Side-chain replacements in a minibinder for TraM

The target was the relaxosome protein TraM from Enterobacteriaceae.

Target sequence: MPKIQVYVNNAALDKINDIVEEKRQGGASMQDASISSTASMLIELGIRVYCIQLERGQGGFNQAEFNRTMLEYMVKTNSISNELLKLAVKGNLSQEELTHMKLRIRDHAATELERFYPQVQDDEA

Starting binder sequence: GKYEALKDLIREFADDPRTASVFGHLVYAKLAAQAPRLLKEPGVDAELLRFLIRFFREEYVEPQ

The two are predicted to dock like this:
């Protein structure tokens, strides 16, 4: 097992010690709850996170945009399902009603998105 | 067709083929879950409700 030496700041060491103490209070063995084993686990986790972030930067994936798009999609899906159920109860298939239904769905989605993304750009054209 | 304008409106909301299946399954599930109660209610347009369930099943859940 290779060994490396590193300098860590006091805040990082304090956090590592906190994690070790949590593990020991949870019943972990002394081997599983050591500074060395905890630091090694955190290094491996950090490497995994770093590689994932590098792939996101090169692959063009945008987590914030994905989240906003998925929220908008789910809200619109729920809204149209409710509108179709209301249509079955009240039964008006006129062009005017269908136009109003589309506007209600769009307006509801915009309102719900603003609760989570108050500066949502409107690029619907 | 009697329901052509409604079909066109529904297809507008499902215009991304990457997500259309999820859209269709979620709407279908909600329609199918509510149908037993709604079909017992007086004044419900049962023909329209059965059409919607069939349309979503055939268009998005079990396409030909």

All structures and outcomes here were predicted by computation, and none was tested experimentally.

1. The first mutant had phenylalanine in place of Lys30, in the binder's second helix, and it ranked lower than the starting design. Lysine had hydrogen-bonded to the target's Asn78, Ser81 and Asn82 while resting against Ser81 and Leu85. Phenylalanine kept that packing but made none of the hydrogen bonds. A nonpolar ring was probably a poor partner for this polar patch, and the starting design remained the best design so far.

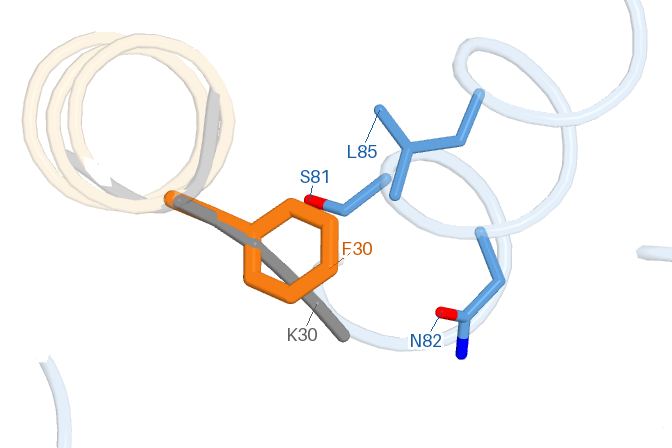
Phenylalanine (orange) in place of the binder's Lys30 (gray), with target residues Ser81, Asn82 and Leu85 in blue. These views use one predicted model apiece and draw its polar contacts as dashes; only those that persist from model to model count as bonds in the text.

2. With proline in place of Leu49, in the third helix, predicted binding was greatly reduced. Proline still touched the target's Ala88, as leucine had, but the binder shifted and its Asp45 lost a backbone hydrogen bond with Ala88. Proline lacks the amide hydrogen that a helix uses for bonding, so it may have distorted this stretch. Leucine stayed.

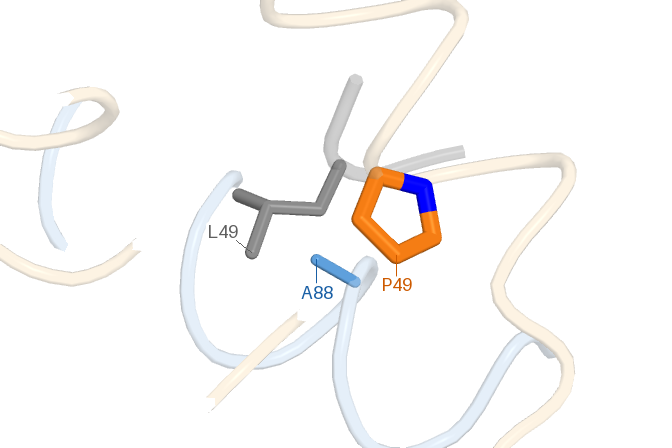
Proline in place of Leu49, beside the target's Ala88.

3. This mutant combined leucine in place of Ile10 in the first helix, methionine in place of Leu38 in the second, and glycine in place of Asp45 in a loop. Computed binding went down. Leu10 still met the target's Leu84, and Met38 lay against target Leu85, which the old leucine had only grazed. Gly45 kept the backbone hydrogen bond with target Ala88 but no longer packed there. Glycine may have loosened the loop, although the three effects could not be separated. None was kept.

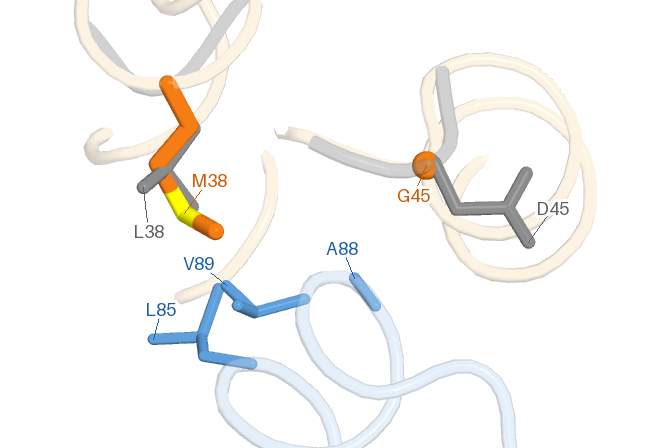
Glycine in place of Asp45 and methionine in place of Leu38, with the target's Leu85, Ala88 and Val89.

4. Valine in place of Phe13, in the first helix, left predicted binding about unchanged. The smaller side chain still reached the target's Ile80 and Ile105, though not Lys102, and the binder's Ile10 picked up Ile80. That hydrophobic coverage may have offset losses elsewhere, including the hydrogen bond from Lys30 to target Asn78. Phenylalanine was retained.

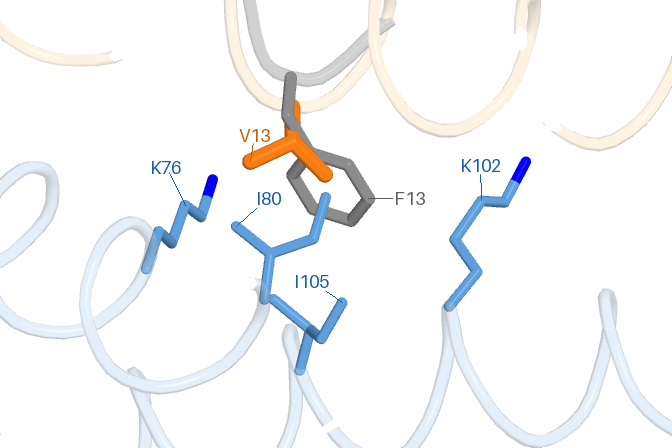
Valine in place of Phe13, among the target's Lys76, Ile80, Lys102 and Ile105.

5. The calculation was essentially indifferent to glutamate in place of Leu48, in the third helix. Leucine had sat against the target's Leu87, Ala88 and Leu93. In a shifted pose, glutamate gave up Leu87, added target Gly91 and hydrogen-bonded to the backbone of target Asn92. The new polar contact and some repacking of the binder's first helix perhaps balanced what was lost. The replacement was not carried forward.

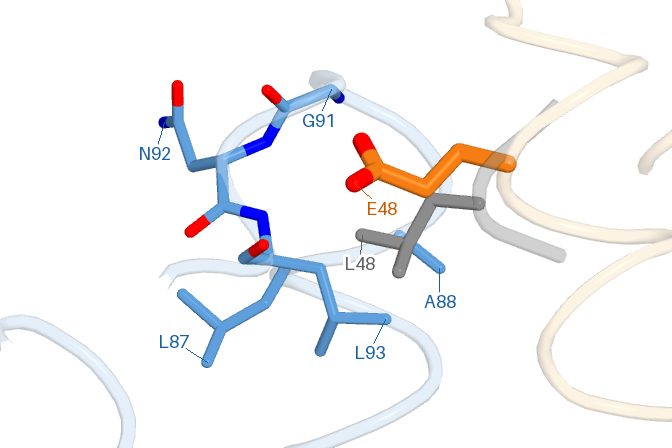
Glutamate in place of Leu48, with the target's Leu87, Ala88, Gly91, Asn92 and Leu93.

6. Leucine in place of Tyr3, near the binder's amino terminus, had a negative predicted effect. Tyrosine had leaned on the target's Leu93, whereas leucine found no stable partner. The binder moved, and although its Lys2 took over Leu93, its Leu9 and Ile10 slipped off target Leu98 and Leu84. The longer aromatic side chain may have helped hold this end in position, and it stayed.

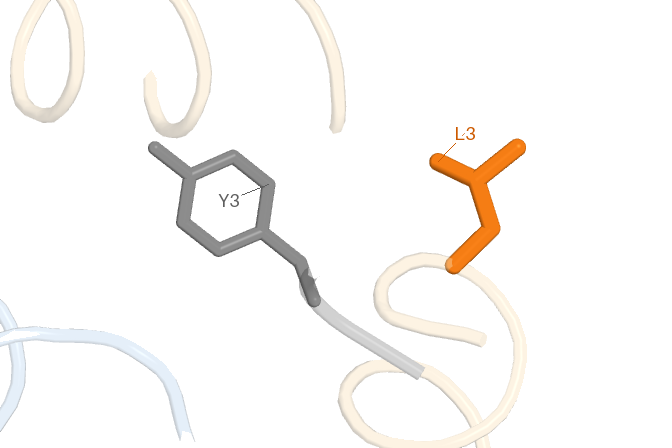
Leucine in place of Tyr3, with no target residue near enough to draw.

7. With isoleucine in place of Leu31, in the second helix, computed binding went up. Leucine had packed only against the target's Leu85, while isoleucine reached Leu84 as well. The two side chains have the same size and differ in branching, so a better fit to these neighboring leucines was a plausible reason. This mutant became the best design so far.

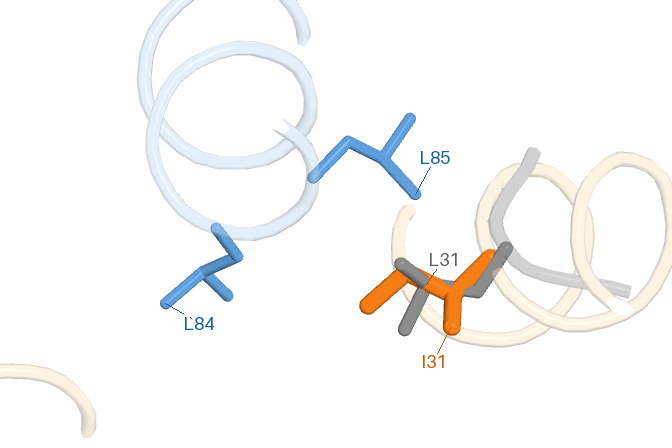
Isoleucine in place of Leu31, beside the target's Leu84 and Leu85.

8. Next came alanine in place of Lys30, threonine in place of Asp45, and methionine in place of Phe56 in the third helix. The mutant ranked far lower than the best design so far. The original residues had supplied hydrogen bonds to the target's Asn78 and Asn82, a backbone link to its Ala88, and packing on its Leu84. The mutant could not be placed reliably on the target, so its contacts were unknown and no single replacement could be blamed. All were dropped.

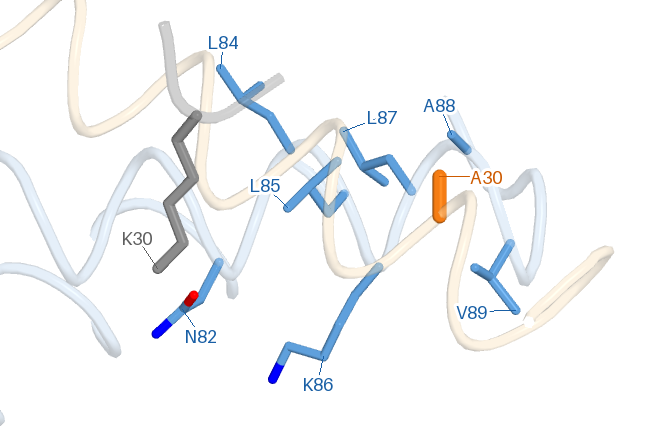
Alanine in place of Lys30, overlaid on the earlier pose, with target residues including Asn82, Leu85 and Ala88.

9. Methionine in place of Leu6 in the first helix, arginine in place of Lys30 and glutamate in place of Asp45 were together strongly disfavored by the calculation. Leu6 had rested on the target's Leu87, and the other two had made the hydrogen bonds just described. No trustworthy arrangement of the complex emerged to explain the result. Preserving each position's charge or hydrophobic character was evidently not enough, and the set was discarded.

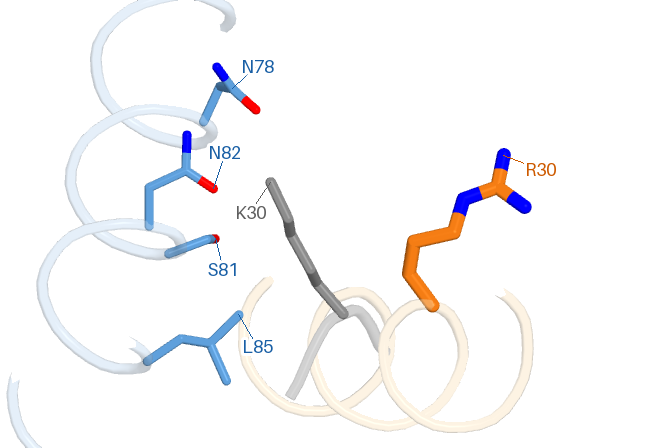
Arginine in place of Lys30, overlaid on the earlier pose, with the target's Asn78, Ser81, Asn82 and Leu85.

10. Asparagine in place of Phe56 reduced predicted binding. The ring had covered part of the target's Leu84, but the short polar amide made no lasting contact. A new contact between the binder's Asp16 and target Tyr73 did not make up the difference. The result suggested that Leu84 needed a hydrophobic partner here, and Phe56 remained.

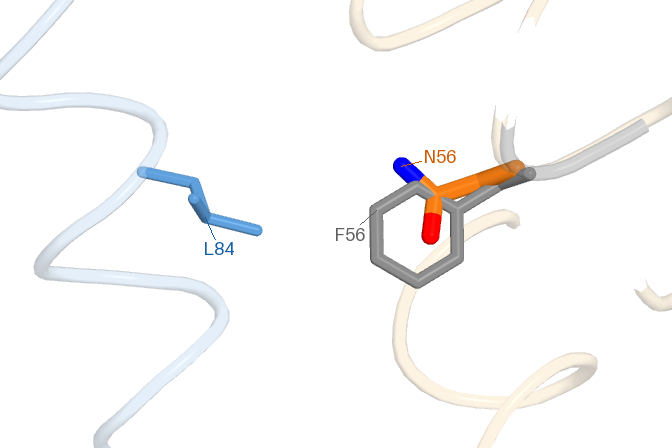
Asparagine in place of Phe56, with the target's Leu84.

11. A mutant with leucine in place of Glu12 in the first helix, and tyrosine in place of Phe23 and histidine in place of Lys30 in the second, ranked lower. Glu12 had formed salt bridges with the target's Lys102 and Arg106, whereas leucine merely lay against Lys102. Residue 23 traded target Tyr73 and Thr77 for Ile80. Histidine kept the hydrogen bond to target Asn82 but not Asn78. Lost charge pairing was one possible cause, though it was not isolated, and none of the three was adopted.

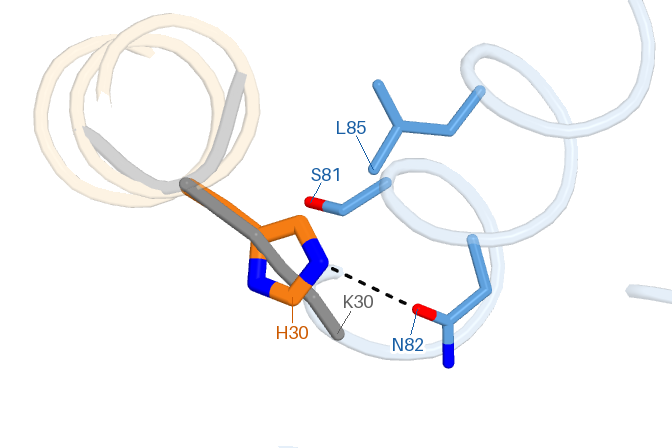
Histidine in place of Lys30, with the target's Ser81, Asn82 and Leu85.

12. With arginine in place of Glu12, tryptophan in place of Phe23 and phenylalanine in place of Ile31, computed binding went down sharply. The pose was too uncertain for new contacts to be read. Arginine reversed a charge that had complemented the target's Lys102 and Arg106, and the larger rings may have crowded the sites at target Tyr73 and Thr77, and Leu84 and Leu85. Any of these could have contributed. The best design so far stood.

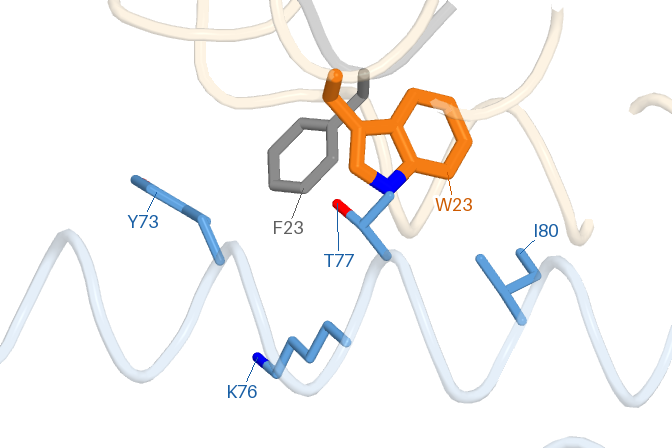
Tryptophan in place of Phe23, with the target's Tyr73, Lys76, Thr77 and Ile80.

13. Phenylalanine in place of Leu39, in the second helix, had a roughly neutral predicted effect. Neither side chain engaged the target consistently, which probably explained the tolerance. The binder's Ile31 lost its contact with target Leu84 at no clear cost, so that contact may not have been the whole reason for isoleucine's earlier benefit. Leu39 was kept.

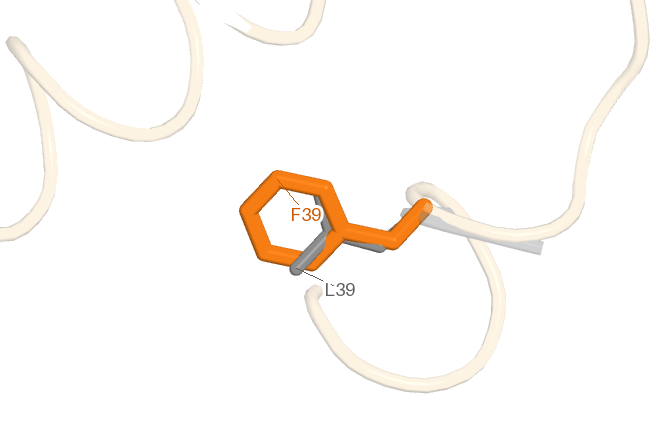
Phenylalanine in place of Leu39, with no target residue close enough to show.

14. This mutant carried valine in place of Leu9 in the first helix, isoleucine in place of Val22 in the second, and arginine in place of Gly43 in a loop. Predicted binding was improved. Residue 9 stayed on the target's Met101 and exchanged Leu98 for Lys102. Residue 22 still had no regular partner, and Arg43 only brushed target Ala88 and Val89, much as glycine had brushed Val89. Elsewhere, the binder's Phe13 gained target Lys76. These small shifts did not clearly explain the gain, and all three replacements entered the best design so far.

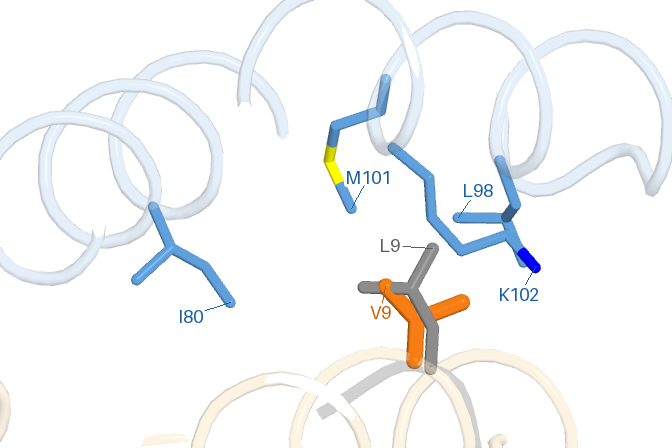
Valine in place of Leu9, with the target's Ile80, Leu98, Met101 and Lys102.

15. Leucine in place of Phe13 was disfavored by the calculation. It kept the ring's contacts with the target's Ile80, Lys102 and Ile105, while packing on Lys76 gave way to a backbone hydrogen bond. The binder's Val9 also lost target Lys102, and its Phe23 lost target Thr77. Since valine had been tolerated here in an earlier design, size alone was an unlikely explanation, and shape or the altered neighbors may have mattered. Phe13 stayed.

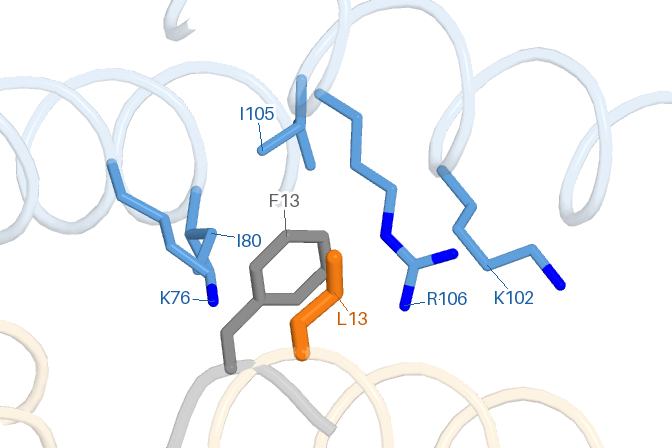
Leucine in place of Phe13, with the target's Lys76, Ile80, Lys102, Ile105 and Arg106.

16. For phenylalanine in place of Thr19, in the loop between the first two helices, the predicted effect was positive. Threonine had touched only the target's Tyr73, while the ring also reached Phe66, Thr69 and Met70. The backbones of binder Asp15 and Asp16 gained hydrogen bonds to Tyr73 as well. The large aromatic side chain probably covered a mostly hydrophobic patch beyond threonine's reach. This mutant became the best design so far.

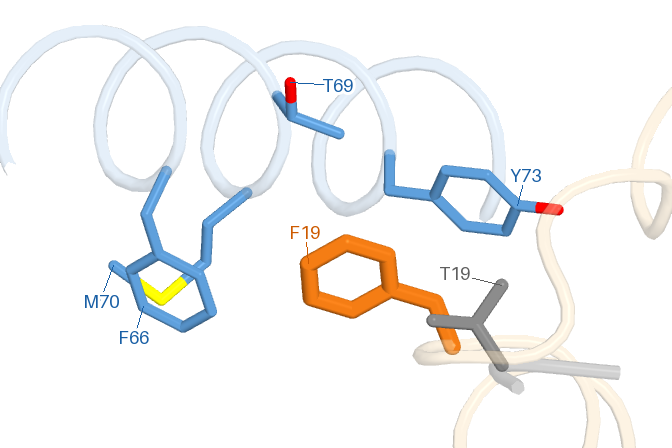
Phenylalanine in place of Thr19, with the target's Phe66, Thr69, Met70 and Tyr73.

17. With tyrosine in place of Gln34, in the second helix, the mutant ranked about level with the best design so far. Both side chains lay against the target's Leu85, and the ring found no additional partner, so its extra bulk apparently offered little. Glutamine was retained.

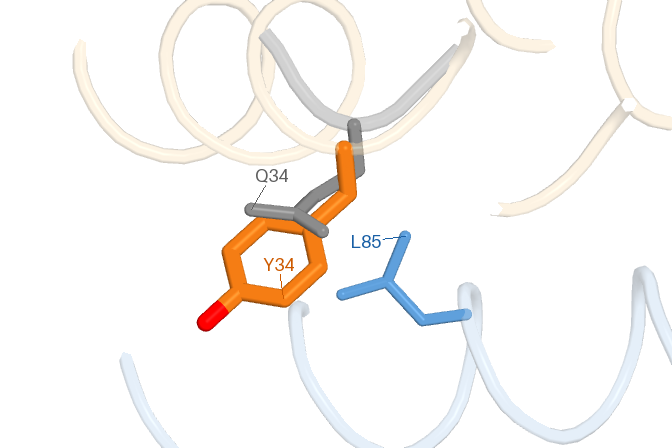
Tyrosine in place of Gln34, beside the target's Leu85.

The best design overall was mutant 16, which ranked far higher than the start and differed from it by Val9, Phe19, Ile22, Ile31 and Arg43.

Final binder sequence: GKYEALKDVIREFADDPRFASIFGHLVYAKIAAQAPRLLKEPRVDAELLRFLIRFFREEYVEPQ

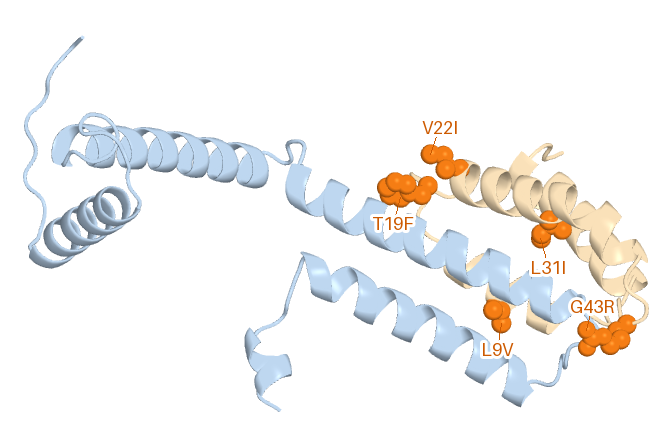
The final complex, with the target pale blue, the binder pale orange and the side chains changed from the start as orange spheres.

In this confidently modelled complex, the predictions favored broad hydrophobic coverage of TraM's helices. An aromatic ring at binder position 19 suited the target patch from Phe66 to Tyr73, and the binder's Phe23 and Leu26 continued over target Thr77. Phenylalanine at position 13 reached target Ile80 and Ile105. The binder's Ile10, Ile31, Leu52 and Phe56 gathered around target Leu84, while its Tyr3 rested on target Leu93.

The favored designs also kept well-matched polar partners: lysine at position 30 for the target's Asn78 and Asn82, glutamate at 12 for its Lys102 and Arg106, and a loop backbone at 43 and 45 that bonded to its Lys90 and Ala88. Binder positions 34, 39 and 48 tolerated the one alternative tried at each. The calculation disfavored proline at 49 strongly, and also phenylalanine at 30, asparagine at 56 and leucine at 3 or 13. Every mutant that altered the binder's Glu12, Phe23 or Asp45 ranked lower too, although those residues were only ever replaced in combination with others.